# Nanobody substitutions against a bacterial virulence factor domain-containing protein

The target was a bacterial virulence factor domain-containing protein.

Target sequence: MQEFLARISQRRAASRSGRLRGSGILTRYQILYWKTVPAQVKVFPESGRPLTRLMPDRFQAEIDRMAMEQGLAGTDDYLNQWQWTAKLERSGNPAQVLEALIQELEAEWNSRSSE

Starting nanobody, numbered sequentially: QVQLVESGGGLVQPGGSLRLSCVDSRSDISINVLNWYRQAPGKERELVAALLLAGSANYADSVKGRFTISRDNAKNTVYLQMRDLKPEDTAVYYCNLVNVFTLRRSPWGQGTQVTVSS

Folding the sequences together gives this model.
């Protein structure tokens, strides 16, 4: 679990480096995972409340399936699997970042679980 | 203060049925993992049923096939349908919610007493 989140942070830090040439606006964000399944994205505008979006419903369906299969449903161990990444940054305004992150996470998931 | 209100308990004969309800006036249950627990005298609180966000349900072995957890999002209400009740089901029943955005459990309510007695 911790190694997974560390790899995600490293990969996203490298990707941010290639995107700093944009508008100059940086948006901070976090991703909530259950084990290795992305569940939601939170972005932090310079002012106002954070914006949060759930991943498409099929991600929660996969979390449910895994939790049932692994005997975690209704246990404290299930709850302990929810983890936020560290705060990360990328170019774009909050709405752009939010939409881009969801699309990228969906594409990454499809390449991981597609066989 | 306390936002969860459990109801629907009572005295029932073995083999009987009850439907427990839990209402949370403050929260949106659709973004919560929903749980029912029970606590018998002299015992620790134990999980009875859990309903995950996409609708998968898990049950304690002792109640599987007899109890059904469900939700009505329009009424913001969680249910526990109990059938074929047994004396060992006698306990105070509590609902409990876990918000997946904040990762916080709801405070415990007062519960509802279920007594199964011949």
């Amino acid at each position: 679990m911790q190694e997974f989140l560390a790899r995600i942070s490293q990969r996203r830090a490298a990707s941010r480096s290639g995107r700093l040439r944009g508008s100059g606006i940086l948006t901070r964000y976090q991703i909530l995972y259950w084990k290795t399944v992305p569940a939601q994205v939170k972005v932090f505008p310079e002012s106002g409340r954070p914006l949060t979006r759930l991943m498409p419903d099929r991600f929660q369906a996969e979390i449910d399936r895994m939790a049932m299969e692994q005997g975690l449903a209704g246990t404290d161990d299930y709850l302990n699997q929810w983890q936020w990444t560290a705060k990360l940054e990328r170019s774009g305004n909050p709405a752009q970042v939010l939409e881009a992150l969801i699309q990228e996470l969906e594409a990454e998931w499809n390449s991981r679980s597609s066989e | 203060q306390v936002q969860l209100v459990e109801s629907g308990g009572g005295l029932v004969q073995p083999g009987g049925s009850l439907r427990l309800s839990c209402v949370d006036s403050r929260s949106d249950i659709s973004i919560n993992v929903l749980n029912w627990y029970r606590q018998a005298p002299g015992k620790e609180r134990e999980l009875v049923a859990a309903l995950l966000l996409a609708g998968s349900a898990n049950y304690a072995d002792s109640v599987k096939g007899r109890f059904t957890i469900s939700r009505d999002n329009a009424k913001n209400t969680v249910y526990l349908q109990m059938r074929d009740l047994k004396p060992e089901d006698t306990a105070v029943y509590y609902c409990n919610l876990v918000n997946v955005f904040t990762l916080r459990r709801s405070p415990w309510g007062q519960g509802t007493q279920v007594t199964v007695s011949s």

All structures and effects described here were computed, not measured, and may not reflect real binding.

## Step 1: V100P+R104E

In the binder's CDR3, V100 rested against target W82, while R104 had no steady partner. Predicted binding improved over the starting design, making this variant the incumbent.

P100 kept the W82 contact, and E104 remained unengaged. Binder F101 gained target L32, while binder L103 lost W82. Proline may have stiffened the loop in a useful shape, although the charge reversal could also have contributed.

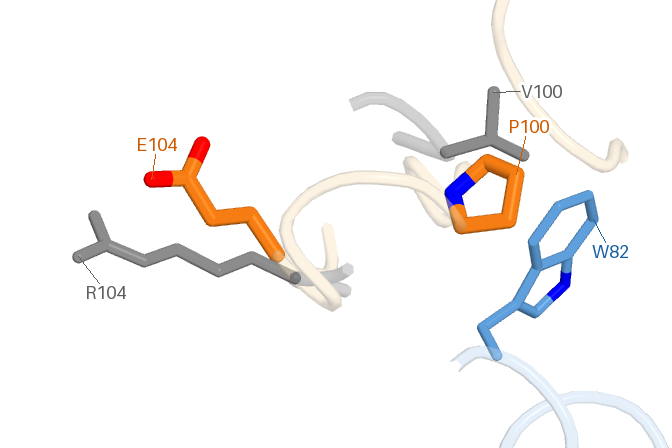
V100P+R104E near target W82, with old side chains gray, new ones orange and target residues blue. Each close-up shows one of several predicted models, with close polar atoms joined by dashes; some don't hold up in repeat predictions, and the text doesn't count them.

## Step 2: L53K+A54N

In CDR2, L53 touched target Q60 and W82. A54 sat against target Q60, A61 and D64, with a backbone hydrogen bond to D64. The pair was predicted to leave the binder holding the target far less tightly.

No reliable pose emerged. Lysine brought charge to a hydrophobic contact, and asparagine may have crowded the target helix.

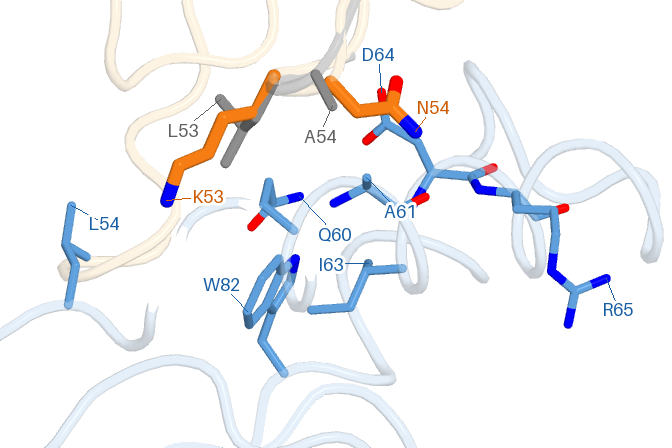
L53K+A54N overlaid on the incumbent's pose, near target Q60, A61, D64 and W82.

## Step 3: A54F+S56D

A54 lay against the target's Q60–D64 stretch. Binder S56 touched target D64 and M68, hydrogen-bonding to D64 through both backbone and side chain. Binding was predicted to weaken sharply.

The binder could not be placed with confidence. Phenylalanine may have been too bulky, and aspartate would be expected to repel D64.

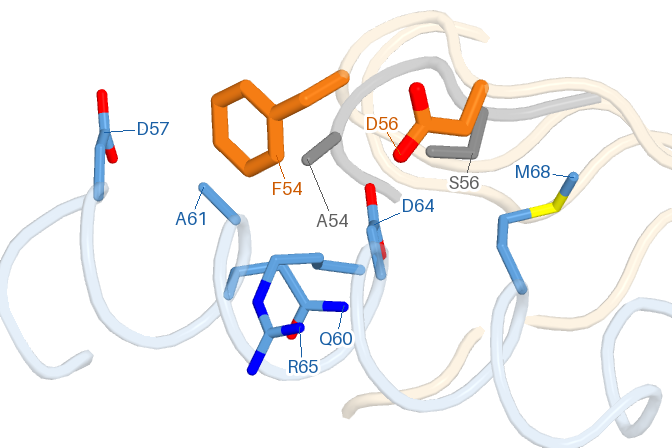
A54F+S56D beside target Q60, A61, D64 and M68.

## Step 4: S56A+A57T

S56 offered its hydroxyl to target D64, while neighboring binder A57 only grazed target M68. Predicted affinity declined from the incumbent's.

A56 lost the side-chain hydrogen bond but kept the backbone bond and the packing with D64 and M68. T57 remained marginal, and binder L103 regained target W82. The missing bond may have mattered in this combination, but the contacts did not settle the cause.

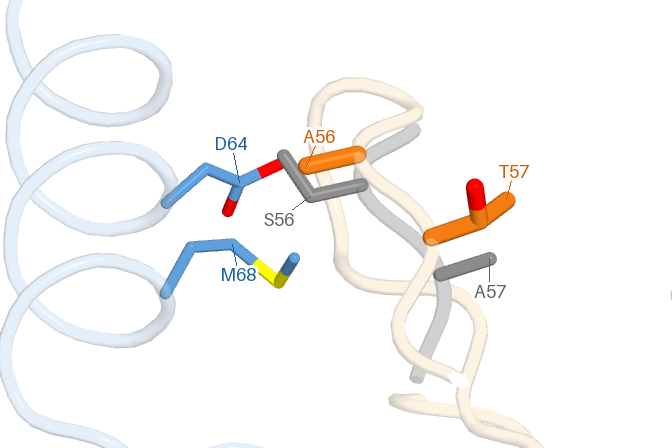
S56A+A57T with target D64 and M68.

## Step 5: L52I+P100I

CDR2 residue L52 nestled among target D64, A73 and Y78, while P100 met target W82. The modelled outcome was a large loss of binding.

The pose was uncertain. Both sites stayed hydrophobic, suggesting a problem of shape: isoleucine branches closer to the backbone than leucine and lacks proline's constraint.

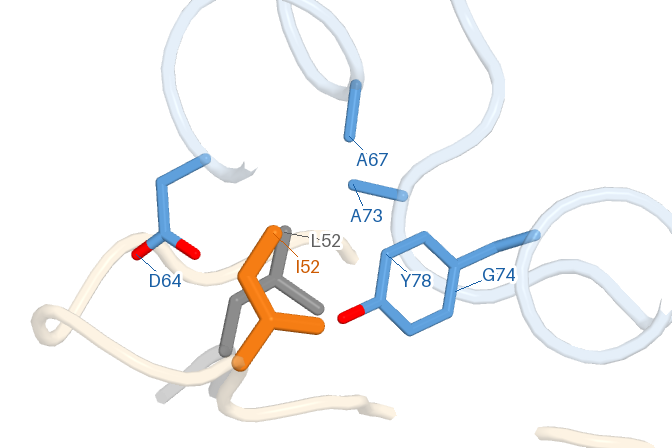
L52I among target D64, A73 and Y78.

## Step 6: F101L+L103F

In CDR3, F101 contacted target L32 and Q40, and L103 brushed target L79. With the two side chains exchanged, predicted binding appeared greatly diminished.

No dependable complex resulted. Position 101 may have needed a flat ring against the target's strands, or position 103 may have lacked room for one.

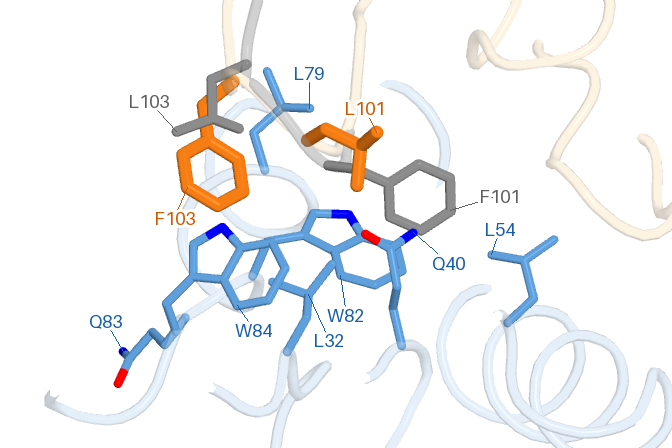
F101L+L103F near target L32, Q40, L79 and W82.

## Step 7: A54Y+V98L

A54 fitted against target Q60, A61 and D64, while V98 in CDR3 touched target L79. Relative to the incumbent, computed binding deteriorated severely.

The binder's placement was unresolved. Tyrosine plausibly forced CDR2 away from the helix, although the longer side chain at 98 could have shared the blame.

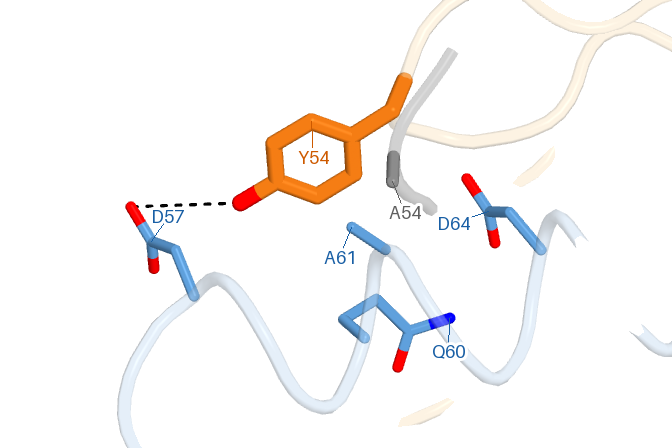
A54Y facing target Q60, A61 and D64.

## Step 8: L52R+N58F

L52 contacted target D64, A73 and Y78. N58, also in CDR2, lay against target M68 and A73 and hydrogen-bonded to the A73 backbone. The pair was expected to make binding much looser.

There was no trustworthy pose. Arginine might pair with D64, but it also put charge into a largely nonpolar patch, and phenylalanine could not supply asparagine's hydrogen bond.

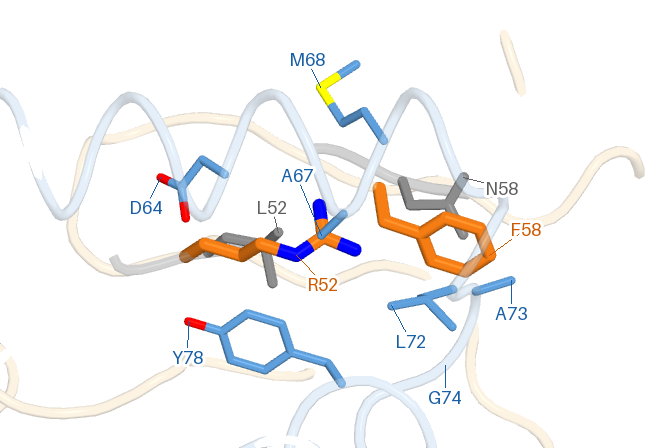
L52R+N58F around target D64, M68, A73 and Y78.

## Step 9: L52Q+A54N

L52 and A54 both touched target D64, with L52 also reaching A73 and Y78, and A54 reaching Q60 and A61. The substitutions were predicted to weaken binding greatly.

The complex was poorly defined. Two polar amides, which are costly to bury without partners, had replaced nonpolar side chains, and the one at 54 was also larger.

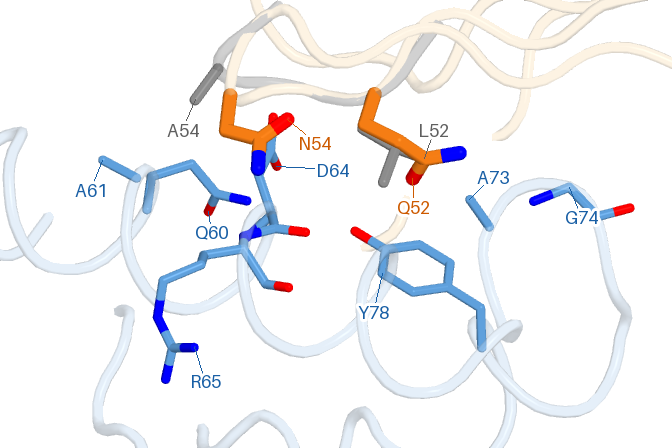
L52Q+A54N overlaid on the incumbent's pose, near target Q60, D64, A73 and Y78.

## Step 10: A54V+S56G

The backbones of binder A54 and S56 both hydrogen-bonded to target D64, and S56 also touched M68. Computed affinity fell far below the incumbent's.

No convincing pose was found. Even valine may have been too wide at 54, while glycine removed a packing side chain and could have loosened the turn.

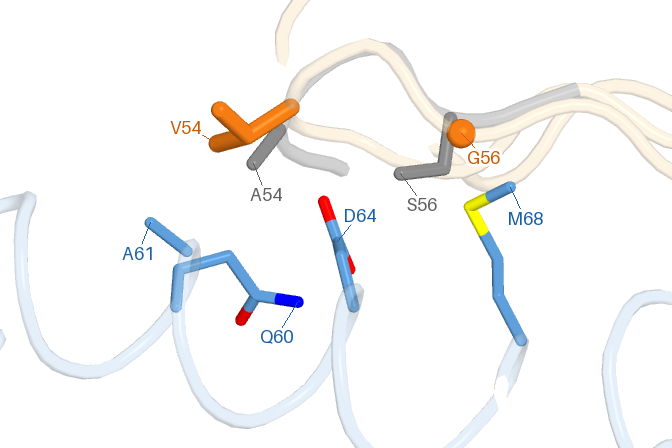
A54V+S56G alongside target Q60, A61, D64 and M68.

## Step 11: L52F+V98T

L52 occupied the patch formed by target D64, A73 and Y78, and V98 met target L79. The predicted result was a loss of binding.

F52 added contacts with target A67 and M68, T98 kept L79, and binder Y37 gained a hydrogen bond to the target G74 backbone. However, binder G55 and S56 lost their backbone bonds to D64. The ring probably displaced the turn, suggesting that extra packing could not replace those bonds.

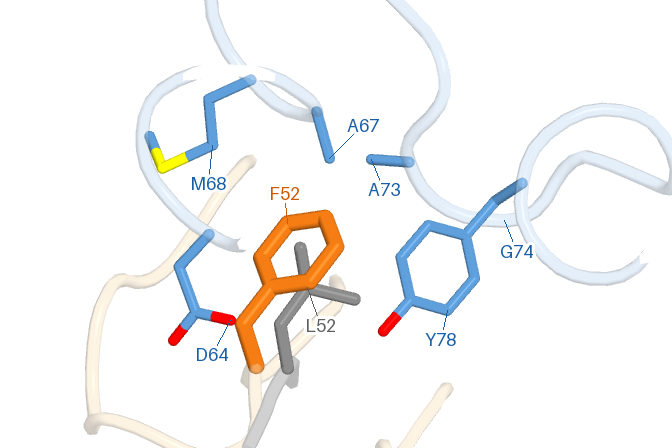
L52F among target D64, A67, M68, A73 and Y78.

## Step 12: S56A+L103I

S56 contacted target D64 and M68, while L103 only skimmed target L79. Predicted binding appeared enhanced, and the variant became the incumbent.

A56 retained its packing and its backbone bond to D64, so the serine hydroxyl was evidently dispensable here. I103 settled against target L79 and W82. Since S56A also featured in the weaker step 4, better hydrophobic fit at 103 was the likelier explanation, though it was not tested alone.

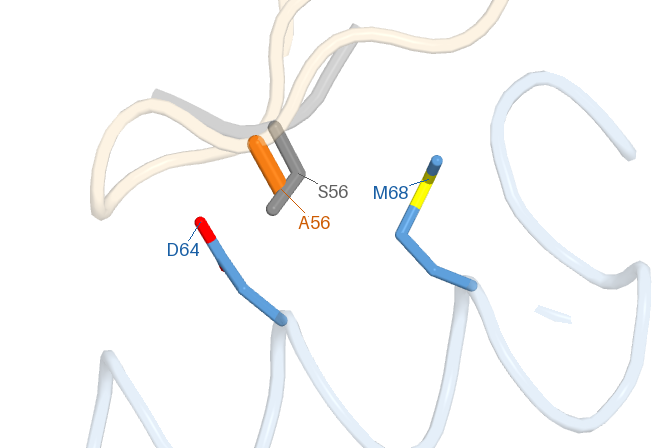
S56A next to target D64 and M68.

## Step 13: V33E+I103K

V33 in CDR1 leaned on target Y78, and I103 on target L79 and W82. Against the new incumbent, modelled binding deteriorated.

Both replacements kept those contacts and added hydrogen bonds, E33 to Y78 and K103 to the W82 backbone. Binder F101 traded target Q40 for W82, and binder L52 lost target M68. The new bonds may not have repaid the cost of partly burying charged groups.

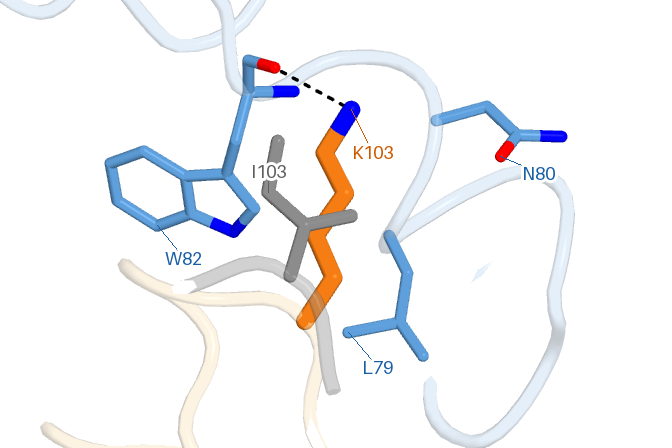
I103K near target L79, N80 and W82.

## Step 14: L53F+I103T

L53 touched target Q60 and made a backbone hydrogen bond to D64, while I103 covered target L79 and W82. The pair was predicted to leave the binder less tightly bound.

F53 kept its contacts and reached W82, but T103 scarcely met either partner, and binder A54 lost target A61. The smaller, polar threonine probably gave up useful packing, and the ring may have nudged CDR2.

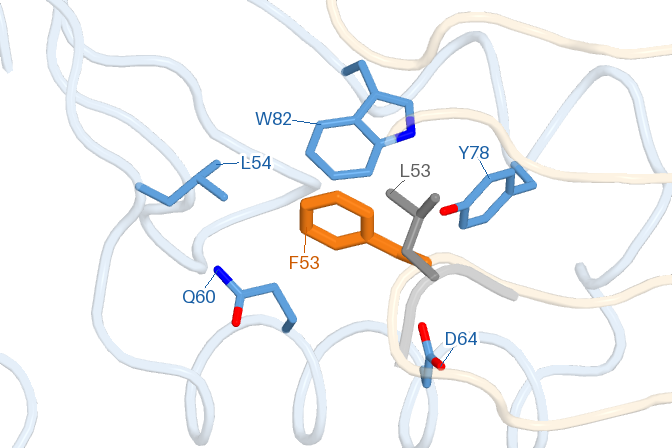
L53F with target Q60, D64 and W82.

## Step 15: A54P+N58Y

A54 hydrogen-bonded through its backbone to target D64, and N58 bonded to the backbone of target A73. Binding was predicted to weaken drastically.

The model gave no firm pose. Proline has no backbone NH to donate, and tyrosine is unlikely to reproduce asparagine's short reach, so both bonds were at risk.

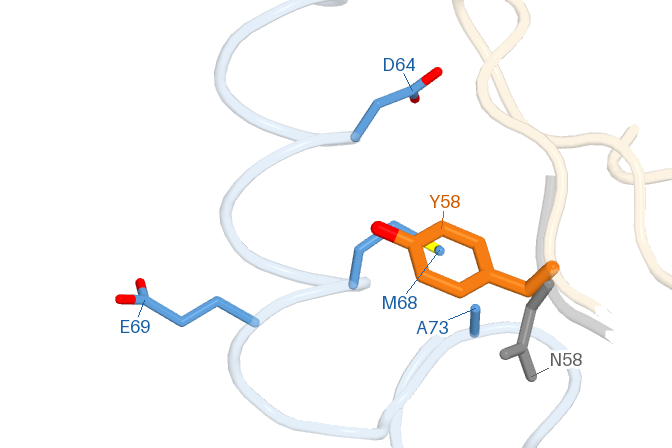
N58Y overlaid on the incumbent's pose, near target M68 and A73.

## Step 16: A56H+P100V

A56 touched target D64 and M68 and made a backbone bond to D64, while P100 rested on target W82. Predicted affinity dropped steeply from the incumbent's.

H56 kept the packing, but both it and binder G55 lost their backbone bonds to D64. V100 left W82 and formed a backbone bond to target Q40, while binder F101 moved from target L32 to T52. Valine at 100 had contacted W82 in the starting design, so histidine crowding the turn was a plausible trigger.

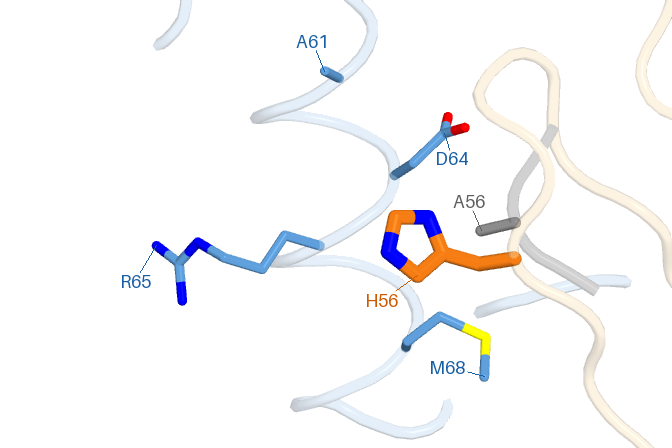
A56H beside target D64 and M68.

## Step 17: V33A+A57T

V33 lay against target Y78, and A57 made only glancing contact with target M68. The computed outcome was a large improvement, and this variant became the incumbent.

A33 still touched Y78, and T57 remained peripheral. Binder A50, L52 and L53 gained contacts with target A73, Y78 and W82, respectively. The smaller residue at 33 may have let CDR2 seat more closely. A57T had also appeared in the weaker step 4, which pointed toward V33A without isolating it.

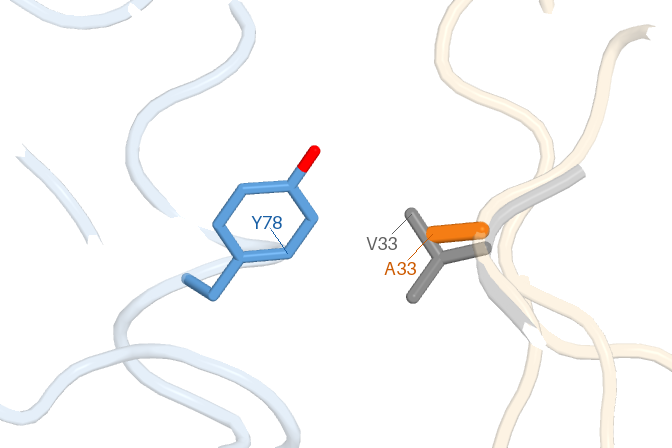
V33A against target Y78.

## Step 18: L53F+R105N

L53 contacted target Q60 and W82, and R105 in CDR3 formed a salt bridge with target D76. Modelled binding appeared greatly diminished.

F53 kept both contacts, but N105 lost the bridge and merely brushed target L79. Binder P100 left W82, and its backbone and that of F101 bonded to target Q40. The new contacts of binder A50 and L52 also vanished. Losing the charged anchor probably let the binder shift, though L53F had now featured in two weaker variants.

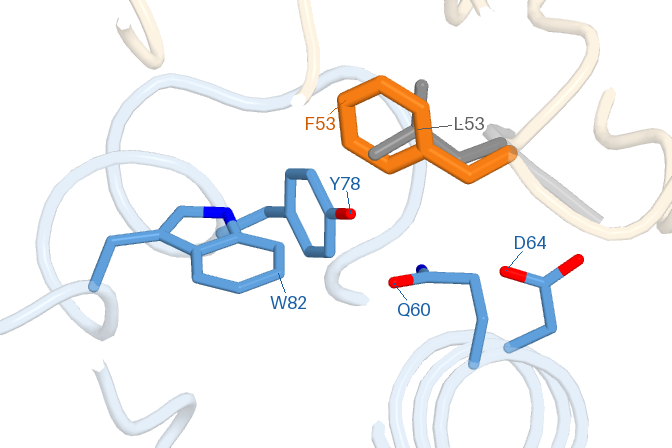
L53F near target Q60, Y78 and W82.

## The final design and what the target favored

The best design came from step 17 and carried V33A+S56A+A57T+V100P+L103I+R104E. It had a confidently modelled interface and was predicted to bind far better than the starting nanobody.

Final sequence: QVQLVESGGGLVQPGGSLRLSCVDSRSDISINALNWYRQAPGKERELVAALLLAGATNYADSVKGRFTISRDNAKNTVYLQMRDLKPEDTAVYYCNLVNPFTIERSPWGQGTQVTVSS

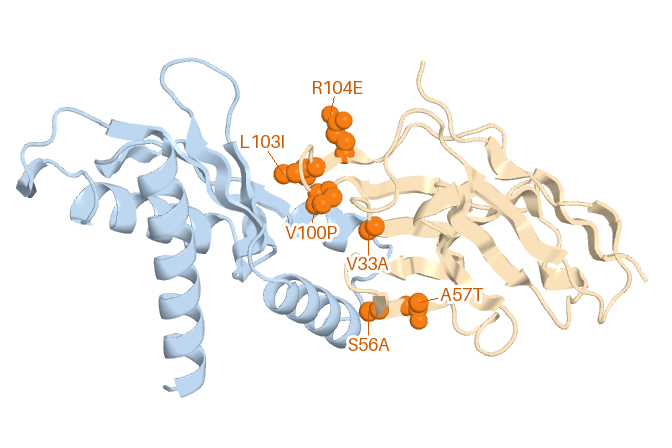
The final complex, with the target pale blue, the binder pale orange and side chains that differ from the start as orange spheres.

Because substitutions came in pairs, single-position preferences remain inferences. The predictions favored a compact CDR2 turn, with the backbones of binder residues 54–56 hydrogen-bonded to target D64. That meant alanine at 54, glycine at 55 and alanine or serine at 56. Beside the turn, they favored leucine at 52 against target M68, A73 and Y78, leucine at 53 against Q60 and W82, and asparagine at 58 bonding to the A73 backbone.

Around target Y78, L79 and W82, the preferred binder side chains were modest and nonpolar: alanine at 33, valine at 98, proline at 100 and isoleucine at 103. Binder F101 supplied a ring against target Q40, framework residues Y37 and L47 met target G74, and R105 provided a positive partner for target D76.

The predictions argued against enlarging position 54, crowding 52 or 56, putting charge on the nonpolar contacts and removing the salt bridge. Added contacts brought no predicted gain when the backbone bonds to target D64 were lost.